# Nanobody variants against a MarR family regulator

The target is a putative MarR family transcriptional regulator from Mycobacteriales.

Target sequence: MSEWLDERSMQAWLAYVQMRMKVEGEIAFGLERDGLSGADYEVLASLSAQSDGSMRAKDLARAMNWHKARLSRQLARMDKRGLLTRAQAPDDARGIVVTLSTRGRSTLDGAAPKHAALIRRIFAEQLTEPEAAALISLSAKVIAAVDNEHQID

Starting nanobody, numbered sequentially along the chain: QVQLQESGGGLVQPGGSLRLSCAASGLIFQLYTVSWYRQAPGKERELVATTSSISGSTQYADSVKGRFTISRDNAKNTVSLQMNSLKPEDTAVYYCNLKQLGPFGKLNYWGQGTQVTVSS

Predicted starting complex, target first:
């Protein structure tokens, strides 16, 4: 007996993958007009969500589910473009605090309304109430299963 | 439909313990920063403890450090506040709060509160 996914599970997996790729591509295309990559936007948005516009680099890597080296390169590029600054943490000589700059906030503020409008059109307006509830429930279960894989040994 | 339900409040003697619980439904719980706030009569609502969705870190008001512990159970969609060595000044209504902030706006949910009374 085969241990492959059954037909329904395979169709659902393919739908998830294709939807993710299409949505991410459309977001990247939209953000290009504001001089931002998707990764740029997520870093800026994460920092903006903090009351002081600042976040430890390790926490930002965790939030984005990135390896530290990848985030370090991303932050270096954004620092050179004046979108953020990096400084040594006050309570940890080896820690880095990332802070949203004035230019970074201005760039985000210019992009965010258009980005939100896009998400509304391609995602939010496509949902029925039952579909939204199902997606929330499904997402919670899958995220929990992923977290559990890290605890099973 | 988002719902938050606190429980575990009550009357306790000074030095006693209580465990508050907040059960959440209708959301992806692990994505929210969860906080406990309290409000004593005639005072403003104050932050007691928080656990960040992003960092996983916890923070406590100075007045409760070492006595209170916030913990979350994402599998059960619950957050708890273990309150030890309770003092009369801990008497208040305690509120569960779930927040997610971002450039799209914010999602911010409050429970109805549970009374904690510390008295002889």

All structures and effects of sequence changes described here are computer predictions, not measurements.

## Variant 1

Q: What follows from changing the binder's S to N at position 55 and L to N at position 101?

A: The variant comes out ahead in the prediction and becomes the parent sequence. In CDR2, position 55 trades a backbone hydrogen bond with target R62 for packing and a hydrogen bond with D59. In CDR3, N101 hydrogen-bonds to the backbone of target A49, a residue the leucine rested against. Asparagine's amide suits such oxygen acceptors, though either replacement could explain the gain.

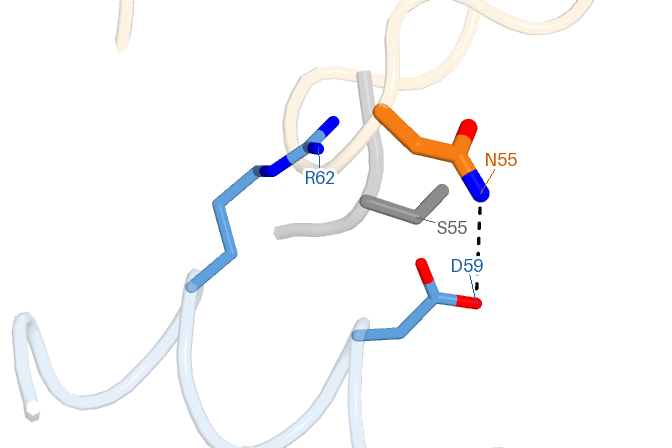
S to N at position 55, with the old side chain gray, the new one orange, and target D59 and R62 blue. Throughout, dashed lines are the polar contacts of just the one model drawn; some don't hold up in repeat predictions, and the text doesn't count them.

## Variant 2

Q: What about F to L at position 29 and G to F at position 105?

A: This pair falls behind the parent sequence and is dropped. Neither position holds a steady target contact, before or after. Elsewhere, binder I28 exchanges target I143 for I136 and binder Q30 gains a hydrogen bond to target D147, shifts that do not clearly explain the loss.

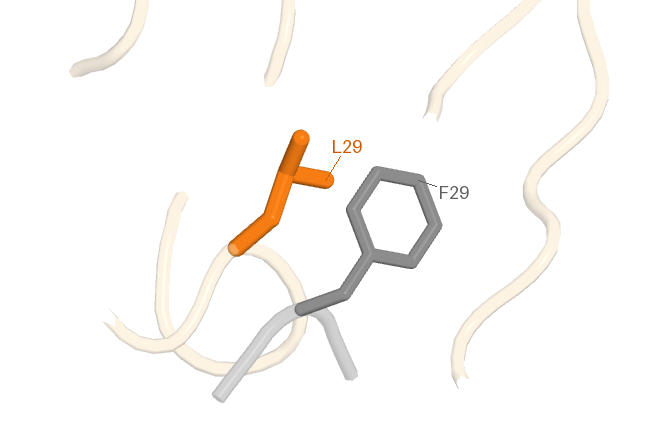
F to L at position 29, with no target residue near enough to show.

## Variant 3

Q: How do I to V at position 28, I to L at position 54 and F to Y at position 104 fare?

A: The prediction is about level, so the parent sequence stays. The smaller V28 keeps target A140 but loses S139 and I143, while L54 moves from target D59 and R62 to A63. Y104 hydrogen-bonds to target E42, whereas phenylalanine only grazed H115. Gains and losses may cancel.

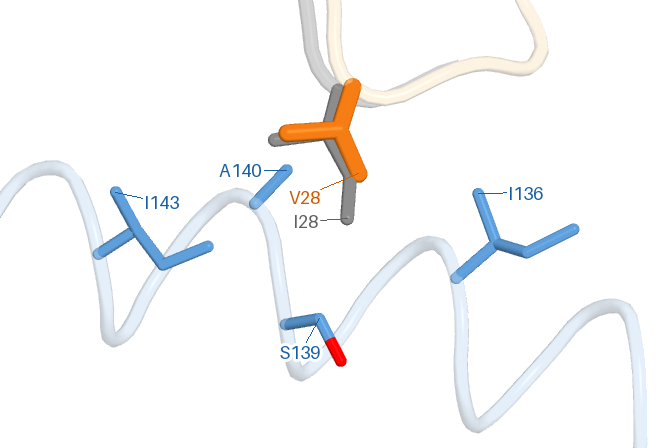
I to V at position 28, beside target I136, S139, A140 and I143.

## Variant 4

Q: What happens with Q to K at position 30, V to A at position 34, K to R at position 99 and F to I at position 104?

A: The variant comes out ahead, and all four replacements carry forward. In CDR1, a glancing glutamine gives way to K30, which lies against target I143 and forms a salt bridge with D147. I104 settles on target A116 instead of skimming H115. Positions 34 and 99 make no lasting contact, so charge pairing and nonpolar fit are plausible causes, though neither is isolated.

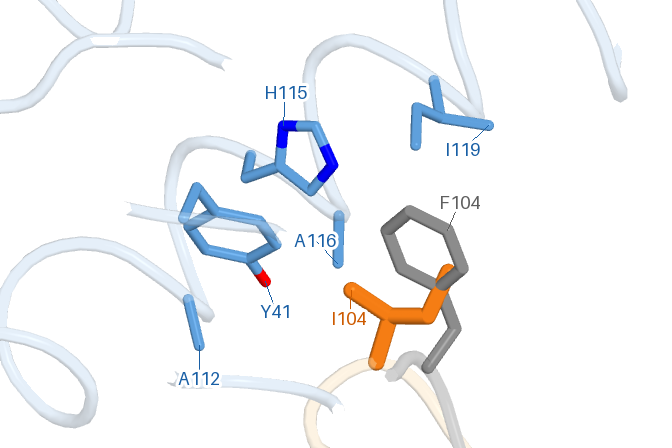
F to I at position 104, near target A112, H115 and A116.

## Variant 5

Q: What is the effect of F to L at position 29 with Q to K at position 100?

A: The result is roughly a tie, and neither is kept. Both positions remain without stable target contacts. Binder N101 picks up a hydrogen bond to the backbone of target A49, with no evident benefit.

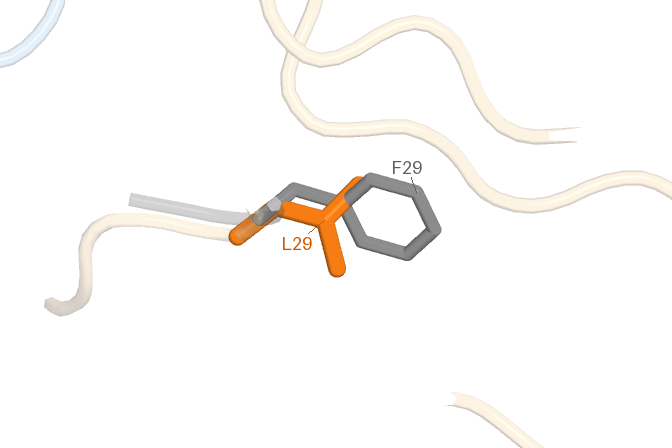
F to L at position 29, with no target residue close enough to draw.

## Variant 6

Q: How about T to N at position 33, Q to K at position 100 and G to F at position 105?

A: Together they come out ahead, giving a new parent sequence. None of these loop positions steadily touches the target in either form, so contacts do not explain the gain. K100 and F105 each appeared earlier without a gain, but alongside L29, so N33 cannot take sole credit.

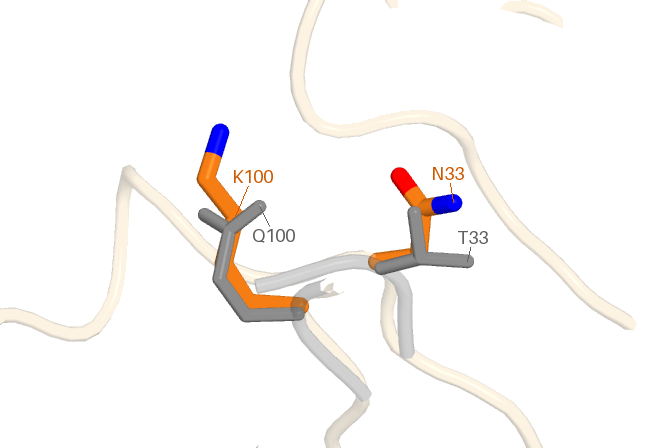
T to N at position 33 and Q to K at position 100, with no target residue in range.

## Variant 7

Q: What comes of G to R at position 26, I to T at position 28, I to L at position 54 and P to S at position 103?

A: The variant lands far behind and is discarded. I28 covered target S139, A140 and I143, whereas T28 only brushes I136, and R26 loses glycine's faint contact. S103 hydrogen-bonds to target Y41 but gives up L108. L54 trades target D59 for A63 and a backbone hydrogen bond to R62. Lost nonpolar packing may outweigh the new bonds.

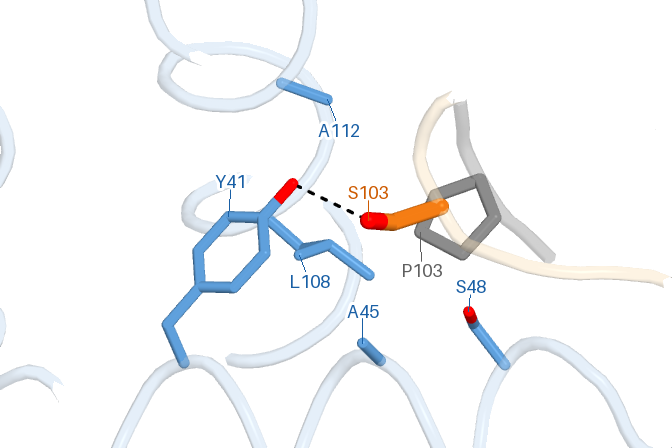
P to S at position 103, near target Y41, A45 and L108.

## Variant 8

Q: Where do R to H at position 99, N to L at position 101 and I to G at position 104 leave the design?

A: They leave it behind the parent sequence, which stays. Lacking a side chain, G104 loses isoleucine's hold on target A112 and A116, the likeliest cause. Position 101 still only grazes target A49, and position 99 remains without a steady partner.

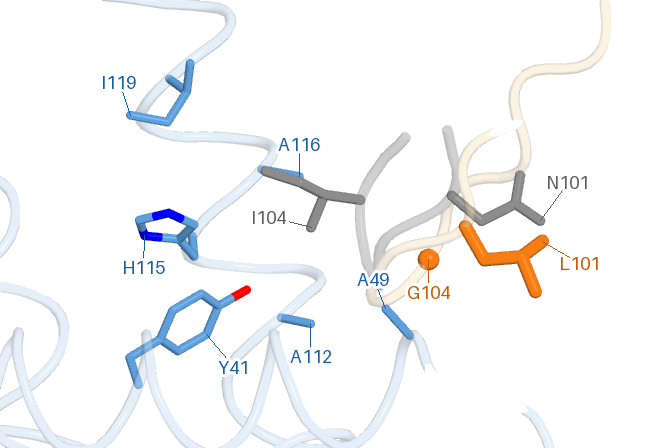
I to G at position 104 and N to L at position 101, with target A49, A112 and A116.

## Variant 9

Q: What do I to F at position 104 and N to D at position 108 do?

A: They come out behind and are not retained. F104 keeps target A116 but swaps A112 for H115, while binder I28 loses target S139 and A140. The ring may fit the alanine patch less well, although binder D108 could matter even without a steady contact.

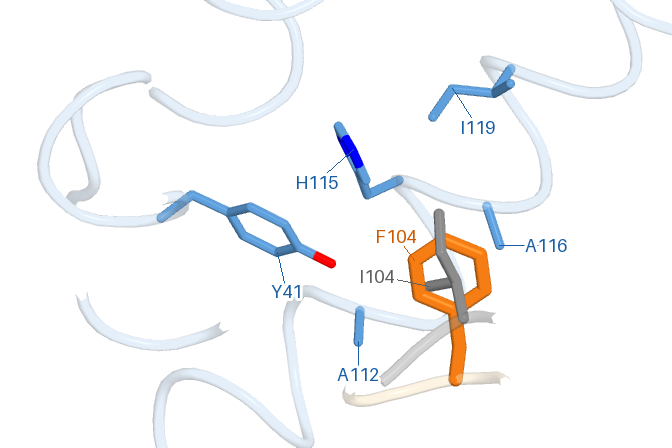
I to F at position 104, beside target A112, H115 and A116.

## Variant 10

Q: How does the design respond to I to V at position 28, I to D at position 54 and I to L at position 104?

A: It drops far behind, so the parent sequence stands. V28 again reaches only target A140, while L104 preserves isoleucine's partners. D54 gains hydrogen bonds to target Q50 and R62 but loses D59, whose negative charge may repel it.

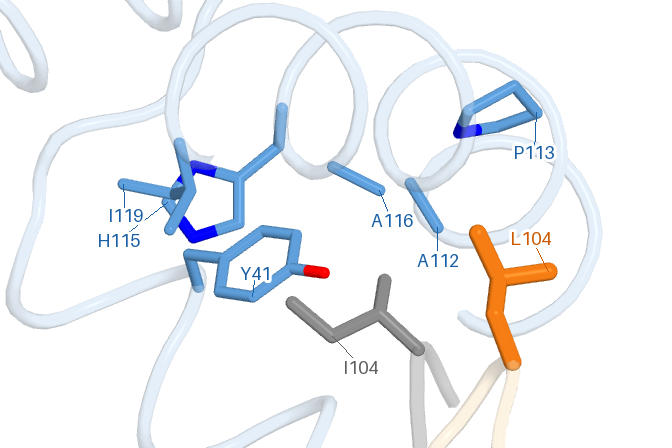
I to L at position 104, near target A112 and A116.

## Variant 11

Q: What about K to F at position 30 and I to H at position 54?

A: The prediction puts this variant behind, and it is set aside. F30 still meets target I143 but cannot form the salt bridge with D147. H54 keeps target M55 and trades D59 for a hydrogen bond to Q50. Binder I28 also loses its packing, so a loosened CDR1 may be responsible.

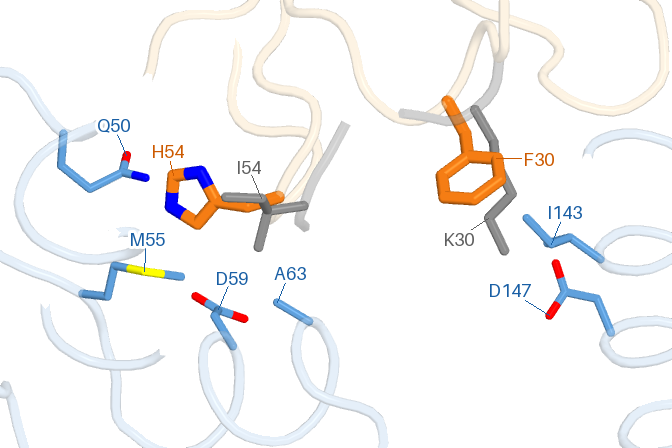
I to H at position 54 and K to F at position 30, with target Q50, M55, D59, I143 and D147.

## Variant 12

Q: How do P to L at position 103 and I to F at position 104 compare with the parent sequence?

A: They trail it and are dropped. L103 keeps target L108 but moves from A45 to A112, and F104 leaves target A116 for P113. Added bulk and the loss of proline's rigidity may displace the CDR3 tip.

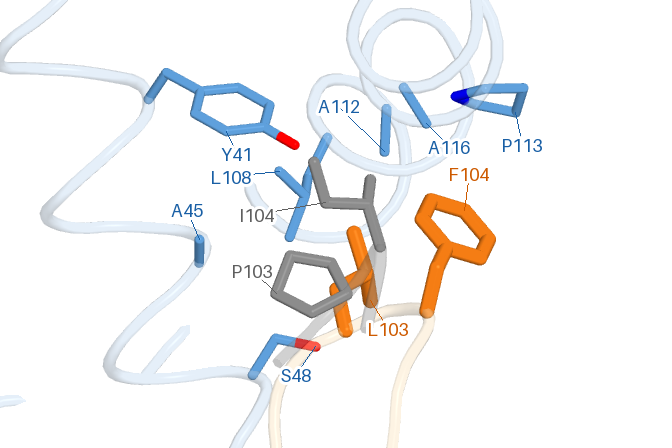
P to L at position 103 and I to F at position 104, with target A45, L108, A112, P113 and A116.

## Variant 13

Q: What results from I to E at position 54 and P to I at position 103?

A: The variant comes out far behind and is not kept. E54 loses its packing against target M55 and D59, making only a backbone hydrogen bond to R62. As with aspartate, charge repulsion is plausible. I103 gains target Y41 and A112 but loses A45, and may share the blame.

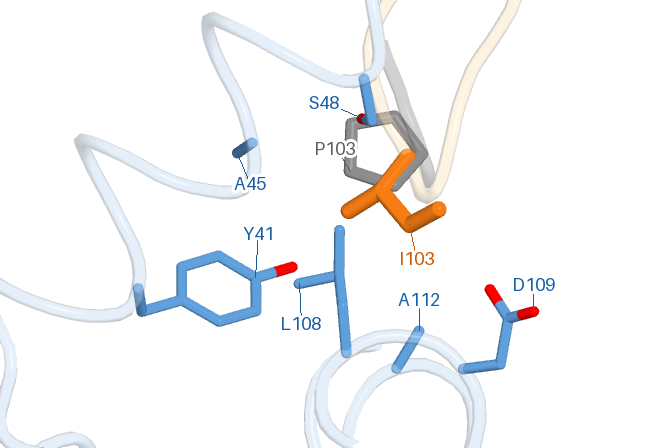
P to I at position 103, near target Y41, A45, L108 and A112.

## Variant 14

Q: What happens with L to G at position 27, I to T at position 28 and N to Y at position 55?

A: This variant falls far behind and is rejected. The prediction cannot place it reliably, so its contacts are unknown. It removes L27's light touch on target I136, I28's nonpolar bulk and the amide that bonded to target D59, any of which could matter.

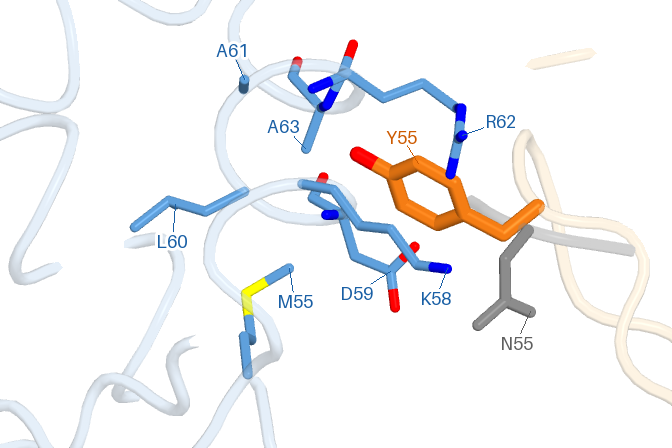
N to Y at position 55, overlaid on the parent sequence's pose near target D59 and R62.

## Variant 15

Q: How do I to Y at position 28 and I to L at position 54 fare?

A: They finish behind, leaving the parent sequence unchanged. L54 retains target M55 and D59. Y28 keeps target A140 and I143 but loses S139, and binder K30 slips off target I143, suggesting that the ring crowds CDR1.

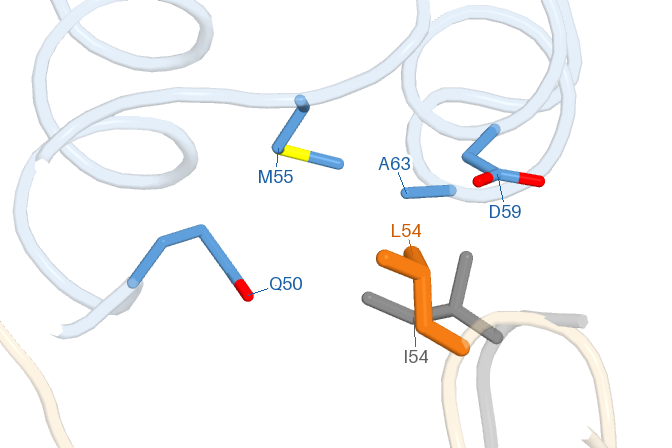
I to L at position 54, beside target M55 and D59.

## Variant 16

Q: What follows from G to E at position 26, L to N at position 27 and I to R at position 104?

A: The design ends far behind and is discarded. No dependable binding arrangement emerges. The old residues grazed target I136 or rested on A112 and A116, nonpolar surfaces that probably suit polar and charged replacements poorly.

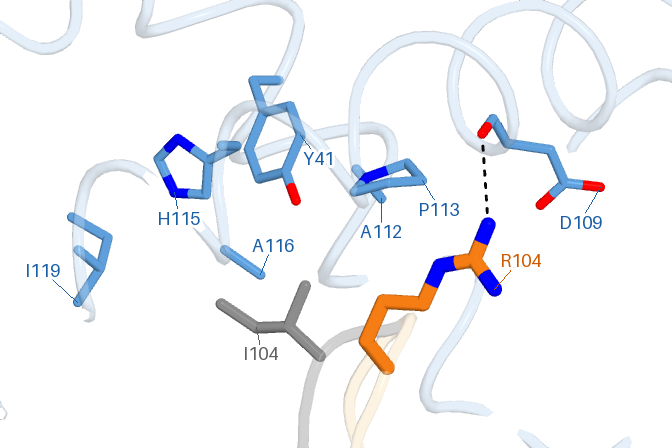
I to R at position 104, with target A112, H115 and A116.

## Variant 17

Q: What comes of G to L at position 26, N to R at position 55 and N to Y at position 101?

A: The variant comes out behind and is not adopted. R55 turns the hydrogen bond with target D59 into a salt bridge, while L26 and Y101 still only skim target I136 and A49, respectively. These contacts leave the decline unexplained.

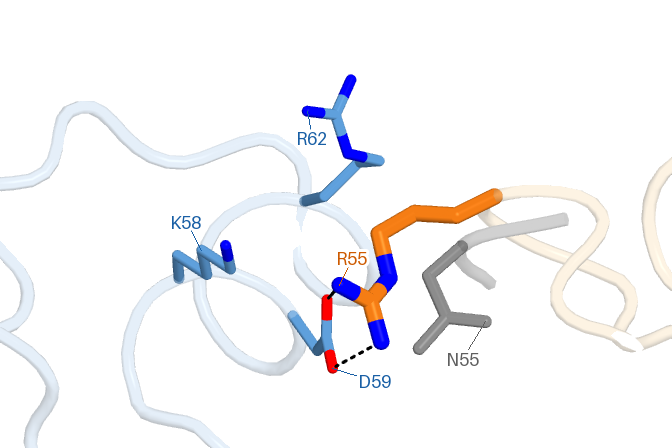
N to R at position 55, near target K58, D59 and R62.

## What the target wants

Variant 6 is the best overall, far ahead of the start and with a confidently predicted interface. It combines the replacements of variants 1, 4 and 6.

Final sequence: QVQLQESGGGLVQPGGSLRLSCAASGLIFKLYNASWYRQAPGKERELVATTSSINGSTQYADSVKGRFTISRDNAKNTVSLQMNSLKPEDTAVYYCNLRKNGPIFKLNYWGQGTQVTVSS

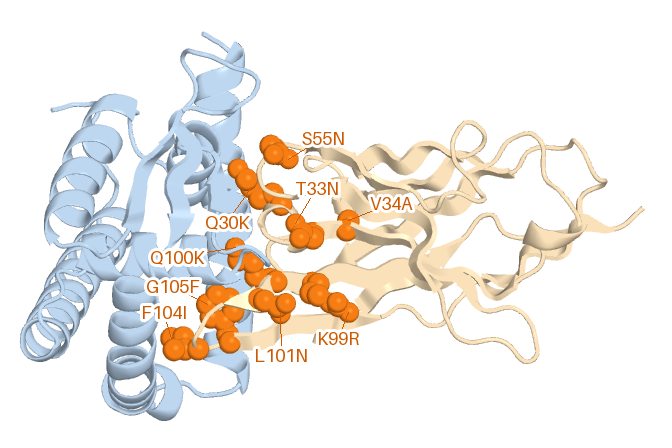
The final complex, with the target pale blue, the binder pale orange and side chains changed from the start as orange spheres.

The predictions favor compact nonpolar side chains alongside partners for the target's aspartates. In CDR1, I28 covers target S139, A140 and I143, and positively charged K30 pairs with target D147. In CDR2, I54 rests on target M55 and D59, while the amide-bearing N55 hydrogen-bonds to that aspartate. In CDR3, rigid P103 fits target A45 and L108, and branched I104 fits target A112 and A116.

The predictions disfavor acidic residues at binder position 54, threonine or tyrosine at 28, loss of K30 or P103, and glycine, arginine or phenylalanine at 104. Every variant combines replacements, so each of these preferences remains an inference.